User: The target is a putative quinol monooxygenase from Actinomycetes, and the chain shown may be only one domain of it. The starting binder is an antibody Fv. Which part of the target does it sit on?
Target: MLTAILDLSLRPDDLEASLATLREILVDTRAFPGCAGVEVLVDTTDPTHVVVFERWDSDEADAAYRAWRAGEGASGLGDLLAAPPTLTRFHTVD
Starting binder, VH and VL: VH: EVKLVESGGDLVKPGGSLKLSCAASGFTFSKFVMSWVRQTPDKRLEWVATIYSRGSNIYYPDSVKGRFTISRDNAKNTLYLQMSSLKSEDTAMYYCARNSDEFRIIFYYWGQGTTVTVSS VL: DIELTQSPSSLTVTAGEKVTMSCKSSQSLLEGNTEDNYLTWYQQKPGQPPKLLIYWASKRKSGVPDRFTGSGSGRDFTLTISSVQAEDLAVYYCQNSGMYRTTFGAGTKLELK

Predicted complex (target, then binder):
């Protein structure tokens, strides 16, 4: 089980539309083989700061998903962002 | 099949202007980050510009910033590069490229190129 | 800007030999929050545009033969061709794949005897 944390800084104009677009993008993420779940979190002190928590069945599933987004599965996520995102990967210890 | 076809390269005098086009087919153009990359006569490669899929984020190196403008028309599947205040060091083969990583500049597919020559 | 230094500038080898070429970066290309090194390799055959070979230092683009191997981390990167074939005659470029900016190395030219 791999957890990928995608840390986003959204453009401040029209945050509700950006969140709606993000939800549309994540439909395909949730449907991708090996996706075990996705949560979208909004920072309680900064509504432009959004975290996407992704759970993947294996390292291979995460890698396949990233390769797909890099190729045919491009989402347009970058258009929502004020700055480049950070992606951090974790394995569960406990 | 991804296909990128550049056009509009020409011989121009220093200080002149030129607009390049890149016709895209074989993929959903509006979903992809696009770039221009040039190759100078000494065969060095230089990134020129990047535009995000809906045009919200645009990046240039200092060498062309303020002189070149990247744009796109998603309805026509076309990428553009408007060049102005051209200098002899802008002489190059100009390639259209489709990026892959939305957060990093990686050129997955390249066109065949169009030649720009800036000479007195 | 990050400077990439490729060496050697050219190589002449016999088909079937193993080839190794270097790309050295003035700054680390290892992302602090990931396991990924943002170093990219391109192949340009005579009369053709460049083609993507390897991204994230070691991942082959689909369709790239497994004789091509990218390795290295941080500031020091290597492209290896395990058994050079005639169609591998090309110039090989490295690129740092930055978020806002990117630069290329000067290239290593591979020639066959």
């Amino acid at each position: 089980m791999l957890t990928a944390i995608l840390d986003l800084s959204l453009r401040p104009d029209d945050l509700e539309a950006s969140l709606a677009t993000l939800r549309e993008i994540l439909v395909d993420t949730r449907a991708f083989p090996g996706c075990a779940g996705v949560e979208v979190l909004v920072d309680t002190t900064d509504p432009t700061h959004v975290v996407v928590f992704e759970r993947w069945d294996s390292d291979e599933a995460d890698a396949a998903y990233r390769a797909w987004r890099a190729g045919e599965g491009a989402s347009g996520l970058g258009d929502l962002l004020a700055a480049p995102p950070t992606l951090t990967r974790f394995h569960t210890v406990d | 099949e991804v296909k990128l076809v550049e056009s509009g390269g020409d011989l121009v005098k220093p200080g002149g202007s030129l607009k390049l086009s890149c016709a895209a087919s074989g993929f959903t153009f509006s979903k992809f980050v696009m770039s221009w990359v040039r190759q100078t006569p000494d065969k060095r490669l230089e990134w020129v510009a990047t535009i995000y899929s809906r045009g919200s984020n645009i990046y240039y190196p200092d060498s062309v910033k303020g002189r070149f403008t990247i744009s796109r028309d998603n309805a026509k599947n076309t990428l553009y590069l408007q060049m102005s205040s051209l200098k002899s060091e802008d002489t190059a083969m100009y390639y259209c490229a489709r990026n892959s990583d939305e957060f990093r500049i990686i050129f997955y597919y390249w066109g065949q190129g169009t030649t720009v020559t800036v000479s007195s | 800007d990050i400077e990439l230094t490729q060496s050697p500038s050219s190589l002449t080898v016999t088909a079937g030999e193993k080839v190794t070429m270097s790309c050295k970066s003035s700054q680390s290309l290892l992302e602090g929050n990931t396991e990924d090194n943002y170093l990219t390799w391109y192949q340009q055959k005579p009369g053709q545009p460049p083609k993507l070979l390897i991204y994230w230092a070691s991942k082959r683009k689909s369709g790239v033969p497994d004789r091509f191997t990218g390795s290295g981390s941080g500031r020091d990167f290597t492209l290896t061709i395990s058994s050079v074939q005639a169609e591998d005659l090309a110039v090989y470029y490295c690129q740092n794949s930055g978020m806002y900016r990117t630069t290329f190395g000067a290239g290593t030219k591979l020639e066959l005897k």

Reply: It sits on the helix around the target's R66 to A70, the loops at G71 to G76 and L81 to P85, and the short helix between them that carries D79. A second helix, T21 to I25, and the strand T86 to R89 lie at the edges. VH loops surround D79: S53, R54, G55 and S56 all bond to it. VH F103 packs on L77 and P85, while VL M99 and Y100 pack on P84. Residues are numbered sequentially along each chain. Every structure and every verdict on binding here is computed; nothing has been measured.

User: Step 1 makes two VH changes, F to M at position 32 and S to R at position 53. What happens?

Reply: F32 packs on the target's G71 and A74, and S53 bonds to D79 through both backbone and side chain. Together the changes are predicted to be strongly deleterious, so the start remains the best design so far. The model no longer settles on a reliable placement, so there are no new contacts to read. Arginine could in principle pair with D79, so charge alone does not explain the result.

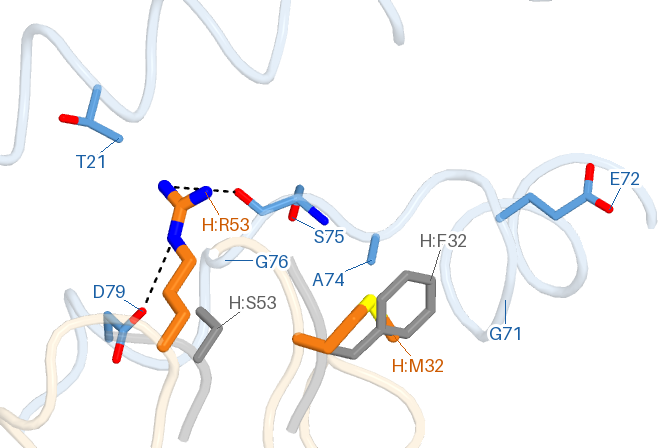
VH F32M and S53R near the target's G71, A74 and D79, with old side chains gray, new ones orange and target residues blue. The close-ups each come from a single predicted structure, whose polar contacts are dashed; the discussion ignores those that don't recur across predictions.

User: Step 2 goes back to the start and changes VH S to G at position 56, VH Y to L at position 108 and VL Y to L at position 100. Does that help?

Reply: S56 holds D79 with its backbone and its hydroxyl, Y108 only grazes A70, and VL Y100 packs on P84. The trio is predicted to be deleterious and is dropped. G56 keeps a backbone bond to D79 and adds one to R11, L108 loses its slight touch, and L100 still packs on P84. The lost hydroxyl bond at position 56 may matter, but the three effects can't be separated.

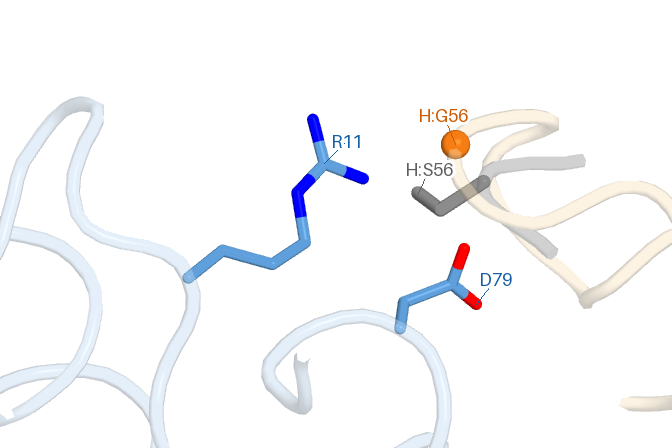
VH S56G beside the target's R11 and D79.

User: Step 3 makes three VH changes to the start: F to Y at position 32, S to V at position 53 and N to S at position 57. How does it fare?

Reply: F32 and S53 have the roles already described, and the N57 side chain bonds to the target backbone at G78 and L81. The set is expected to hurt badly, and the start stands. Again no dependable pose emerges. Valine cannot replace the serine hydroxyl's bond to D79, which is one plausible cost among three changes.

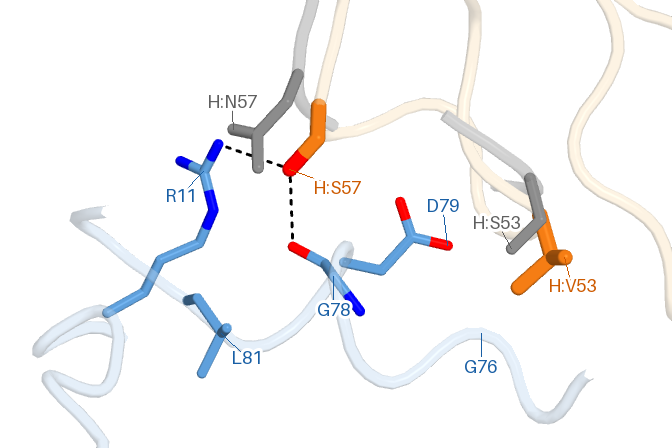
VH S53V and N57S around the target's G78, D79 and L81.

User: Step 4 is a single change to the start, VL M to F at position 99. What does it do?

Reply: M99 packs on P84. Replacing it is predicted to be beneficial, and F99 is carried forward. The new ring packs on A83 as well as P84, and VH E102 gains contact with A74 and S75. An aromatic side chain probably suits this apolar, proline-containing loop.

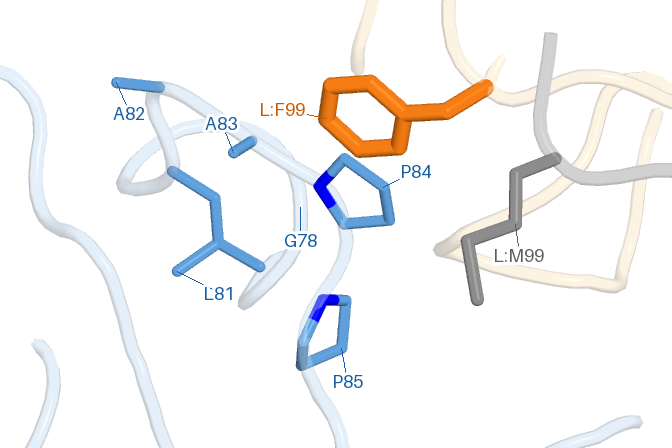
VL M99F against the target's A83 and P84.

User: Step 5 tries VH N to S at position 57 alone, on that new design. Better or worse?

Reply: N57 now bonds to R11 as well as to the backbone of G78 and L81. The change is predicted to be deleterious, so N57 stays. S57 merely brushes those residues and D79. Serine's shorter side chain probably can't reach as well.

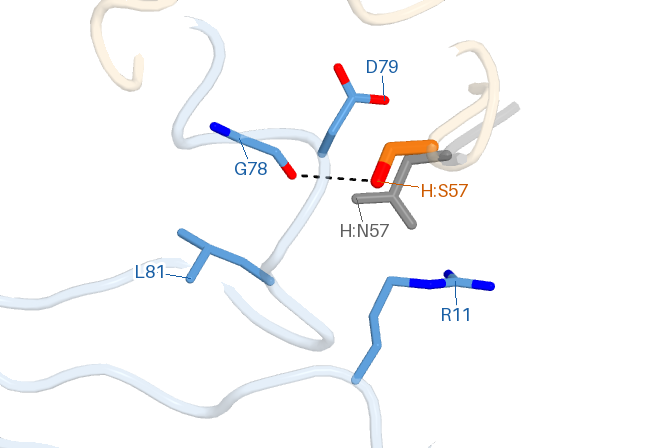
VH N57S by the target's R11, G78, D79 and L81.

User: Step 6 repeats that N to S at VH position 57, adding VH Y to R at position 52 and VL T to N at position 34. Does the company matter?

Reply: Y52 packs on G78, and VL T34 only skims L87. This time the combination is predicted to be beneficial, and all three changes are kept. R52 packs on G78 and D79, S57 bonds to R11, and N34 packs on R89. VH E102 also gains a salt bridge with R69. A positive residue beside D79 is a reasonable part of the explanation, but no single change can claim the gain.

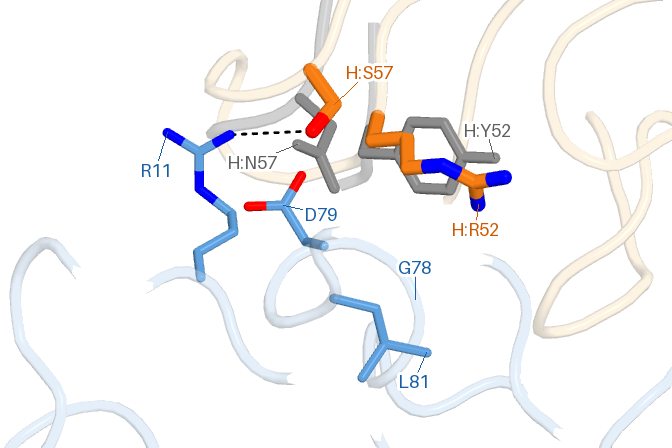
VH Y52R and N57S near the target's R11, G78 and D79.

User: Step 7 changes VH R to K at position 98 and VL Y to P at position 100. What is the verdict?

Reply: R98 forms a salt bridge with E72. The Y100 side chain bonds to the backbone of A82, and its ring packs on P84. The pair is predicted to be strongly deleterious and is rejected, with no trustworthy pose left. Proline has neither the hydroxyl nor the aromatic ring, while lysine at least keeps the charge, but the pair was not split.

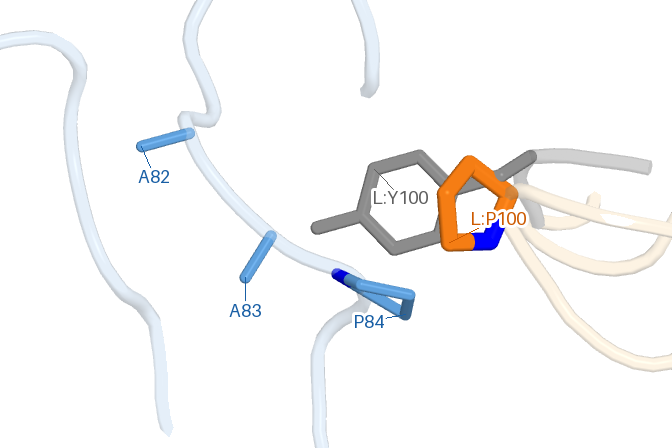
VL Y100P at the target's A82 and P84.

User: Step 8 changes VH F to R at position 32, VH D to S at position 101 and VL W to F at position 56. And the result?

Reply: F32 packs on A74, D101 pairs with A70 backbone to backbone, and VL W56 packs on R66 and A70. The set is expected to hurt a great deal, so the best design so far is unchanged. R32 bonds to the backbone of G71, but S101 and F56 hold nothing steadily, and E102 loses R69. One new bond probably doesn't repay those losses.

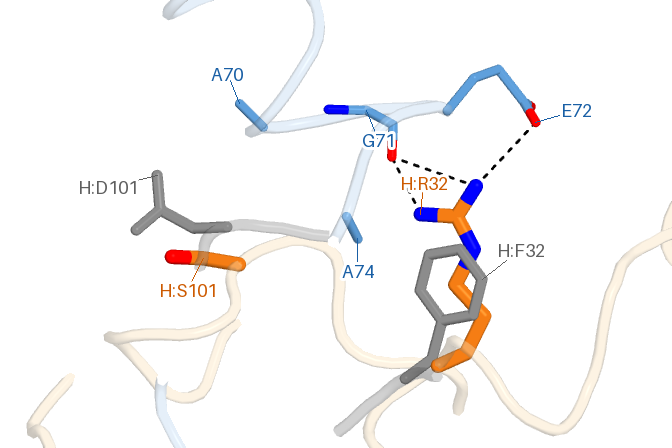
VH F32R and D101S near the target's A70, G71 and A74.

User: Step 9 puts tyrosine at two VH positions, G to Y at 55 and R to Y at 104. Does the target accept them?

Reply: G55 lightly touches D79, and R104 lightly touches P84. The pair is predicted to be beneficial and is carried forward. Y55 packs on D79 and L80 and makes a backbone bond to D79, while Y104 still only grazes P84 and P85. K31 gains a bond to the backbone of E72, though S56 loses its bonds to D79 and R11. The larger contact surface of Y55 is the likeliest contributor, but the changes came together.

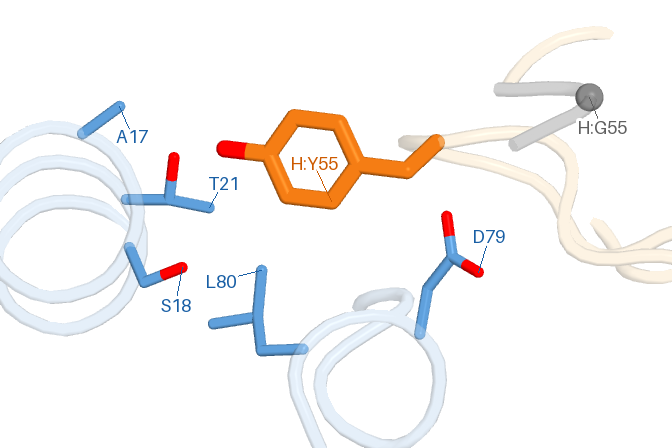
VH G55Y near the target's D79 and L80, with the old binder laid onto the new pose.

User: Step 10 is VH S to K at position 100, alone. What does lysine do there?

Reply: S100 packs on G71. The change is predicted to be strongly deleterious, and S100 stays. The model finds no firm pose. A charged side chain probably fits poorly beside the small, uncharged A70 and G71.

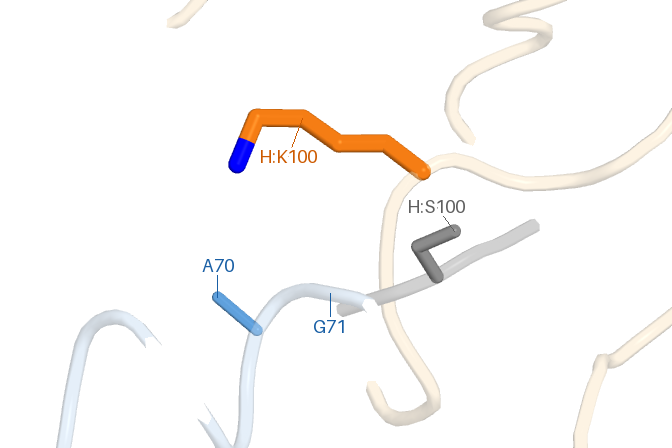
VH S100K facing the target's A70 and G71.

User: Step 11 is also a single change, VH E to S at position 102. How much rests on that glutamate?

Reply: E102 has a salt bridge with R69, bonds to S75 and packing on L77, plus a backbone pairing with G78. Its loss is predicted to be severely deleterious, so E102 remains. The binding pose becomes unreliable. Serine is short and uncharged, so it can't replace the salt bridge.

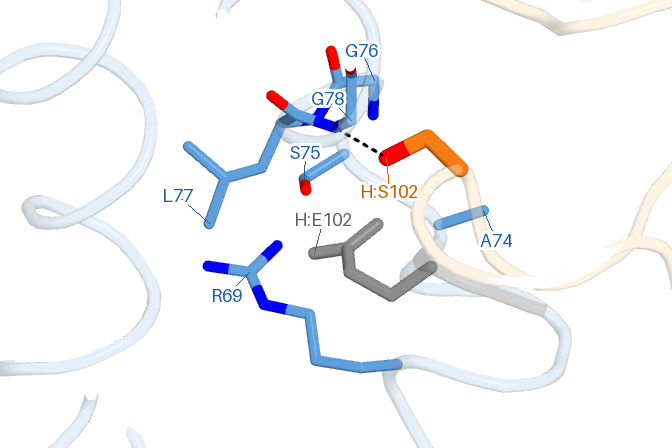
VH E102S among the target's R69, S75 and L77.

User: Step 12 changes VH R to K at position 54, VL G to S at position 32 and VL N to S at position 33. Are those mild enough?

Reply: R54 packs on T21 and D79, forms a salt bridge with E24 and bonds to the backbone of S75. VL N33 packs on T88 and bonds to the backbone of R89; G32 hardly makes contact. The set is predicted to be deleterious and is not kept. K54 still packs on T21 and D79 but loses E24 and S75, and S33 shifts to T86 and L87. Lysine has the charge but not arginine's hydrogen-bonding capacity, a possible reason among three changes.

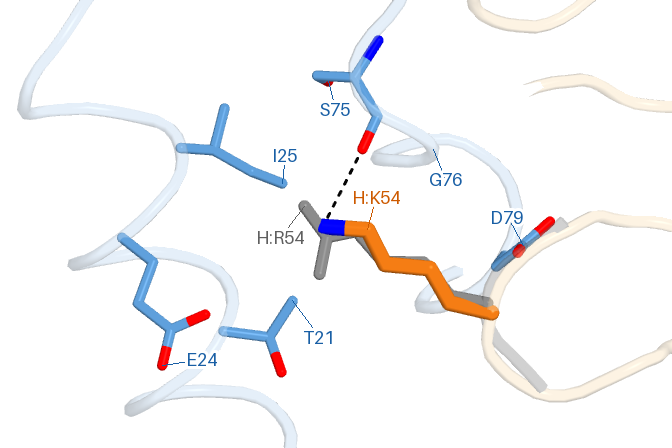
VH R54K by the target's T21, E24, S75 and D79.

User: Step 13 makes three VH changes: Y to G at position 55, S to R at position 56 and F to L at position 103. Where does that lead?

Reply: Y55 covers D79 and L80, S56 scarcely touches D79, and F103 packs on L6, L77, G78, L81 and P85. Together the changes are predicted to be deleterious, and the design is left alone. R56 gains many contacts, including a salt bridge with D13, but sits close to the like-charged R11. G55 loses its packing, and L103 keeps only P85. The lost aromatic packing probably outweighs the gains.

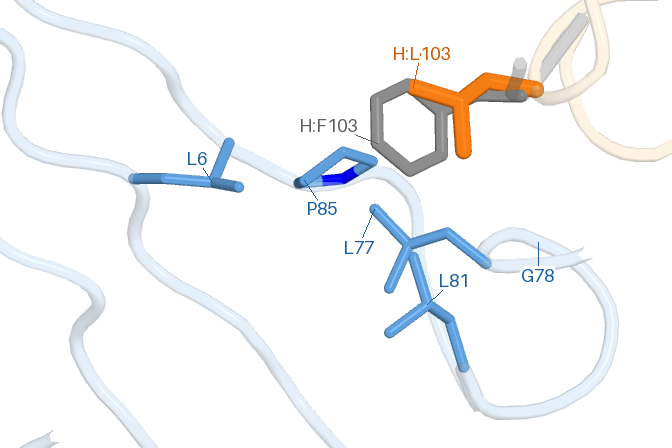
VH F103L against the target's L6, L77, L81 and P85.

User: Step 14 changes three VH residues: R to N at position 52, E to Y at position 102 and Y to L at position 108. Can tyrosine stand in for the glutamate?

Reply: R52 packs on G78 and D79, E102 has the contacts seen in step 11, and Y108 grazes A70 and G71. The combination is expected to hurt severely and is discarded. No credible pose remains. Tyrosine is large but lacks the negative charge to pair with R69, which fits the E to S result, though the other changes may contribute.

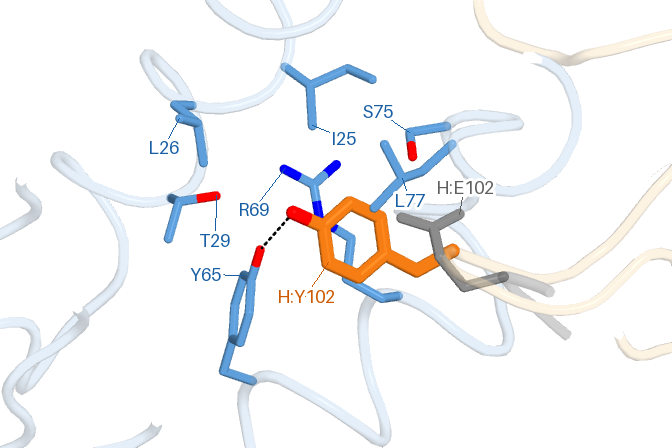
VH E102Y near the target's R69, S75 and L77.

User: Step 15 is VL F to I at position 99, alone. Is any greasy residue enough there?

Reply: F99 now packs on L81, A83, P84 and P85. The change is predicted to be strongly deleterious, so F99 stays. The pose falls apart in the model. Isoleucine is apolar but has no aromatic ring, which is probably what this surface favors.

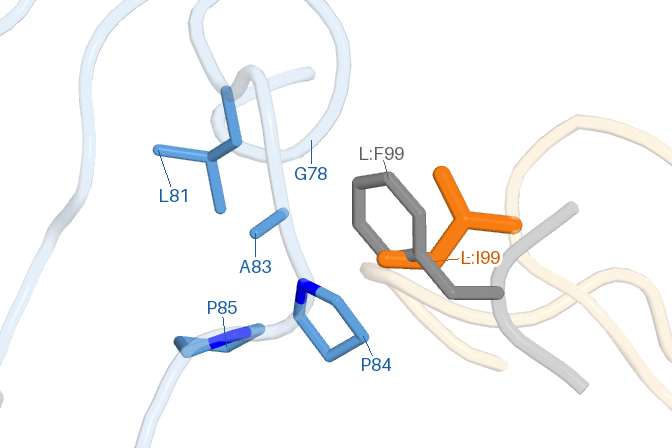
VL F99I over the target's L81, A83, P84 and P85.

User: Step 16 changes VH S to G at position 56, VH S to F at position 100 and VL R to T at position 101. What now?

Reply: S56 barely meets D79, S100 packs on G71, and VL R101 has no steady contact. The trio is predicted to be beneficial and becomes the best design so far. G56 makes a backbone bond to D79, F100 packs on both A70 and G71, and T101 still touches nothing. Y55 gains a bond to S18, though E102 gives up its salt bridge with R69. The added apolar contact from F100 is a likely contributor, not a proven one.

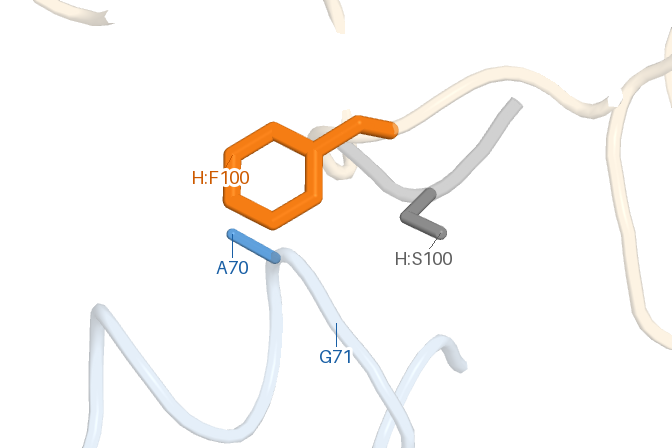
VH S100F packed against the target's A70 and G71.

User: Step 17 changes three VH residues: K to V at position 31, Y to H at position 55 and F to L at position 103. Does the design tolerate it?

Reply: K31 bonds to the backbone of E72 and packs on A74. Y55 packs on R11, D79 and L80 and bonds to S18, while F103 packs on L77, G78, L81 and P85. The set is predicted to be strongly deleterious and is refused. V31 only grazes A74, H55 keeps D79 alone, and L103 keeps P85 alone. All three new side chains are smaller, and the lost reach probably adds up.

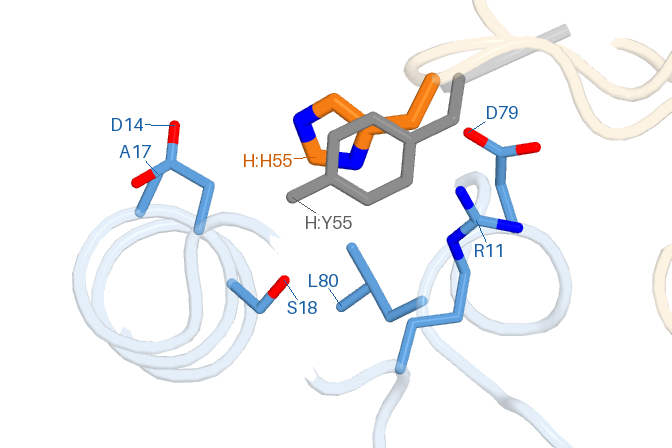
VH Y55H near the target's R11, S18, D79 and L80.

User: Step 18 changes VH R to T at position 54, VH F to I at position 103 and VL N to T at position 33. What is predicted?

Reply: R54 reaches T21, E24, S75, G76 and D79; F103 and VL N33 keep the roles described above. The set is expected to hurt badly, so the step 16 design stands. T54 holds D79 and the backbone of G76 but loses the salt bridge with E24. I103 keeps only P85, and T33 makes only passing contact. Losing arginine's charge and phenylalanine's ring are both plausible causes.

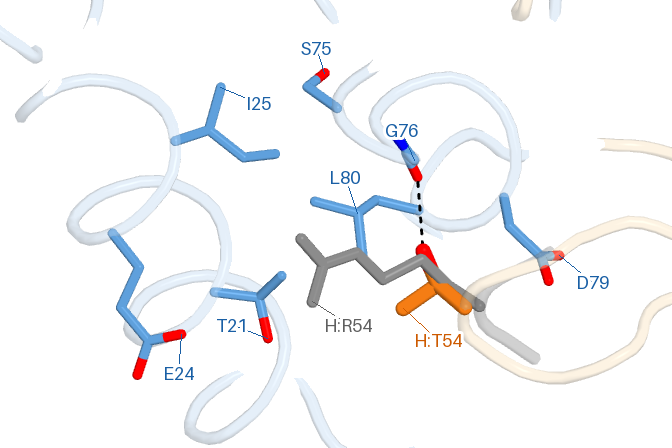
VH R54T by the target's T21, E24, G76 and D79.

User: So which design comes out on top, and what does this target want from a binder?

Reply: The step 16 design is the overall best, predicted to bind far better than the start.
Final binder, VH and VL: VH: EVKLVESGGDLVKPGGSLKLSCAASGFTFSKFVMSWVRQTPDKRLEWVATIRSRYGSIYYPDSVKGRFTISRDNAKNTLYLQMSSLKSEDTAMYYCARNFDEFYIIFYYWGQGTTVTVSS VL: DIELTQSPSSLTVTAGEKVTMSCKSSQSLLEGNNEDNYLTWYQQKPGQPPKLLIYWASKRKSGVPDRFTGSGSGRDFTLTISSVQAEDLAVYYCQNSGFYTTTFGAGTKLELK

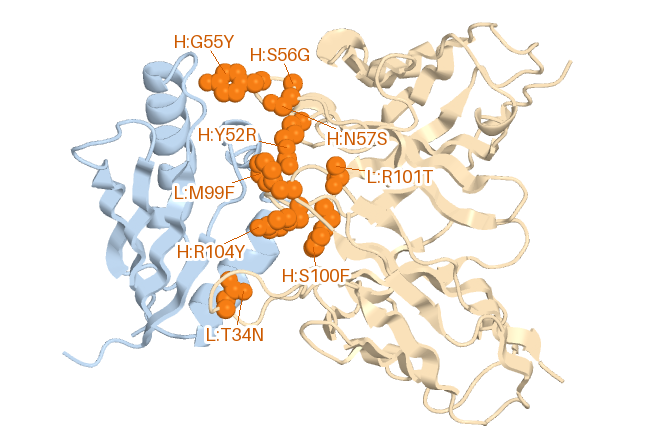
The whole final complex, with the target pale blue, the binder pale orange and the side chains that differ from the start as orange spheres.

The clearest lessons come from single changes. The predictions favor an aromatic residue at VL 99, over the target's L81 to P85 loop: F improves on M, and I fails. They favor glutamate at VH 102, near R69 and S75, and they disfavor lysine at VH 100, beside A70 and G71, where phenylalanine arrived in a winning set.

Other lessons are less certain because changes came together. Around D79, the predictions favor a large aromatic at VH 55 and arginine at VH 54, which also reaches E24. VH 103 seems to need phenylalanine, since L and I both lose contact with L77 and L81. Keeping F at VH 32, R at VH 98 and Y at VL 100 looks prudent, as every set that altered them is predicted to do worse. VH 57 depends on context: serine hurts alone, yet belongs to the best design.

What to avoid, then, is trimming the aromatics that cover the loops, removing the charges that face R69 and E24, or placing a lysine against A70 and G71.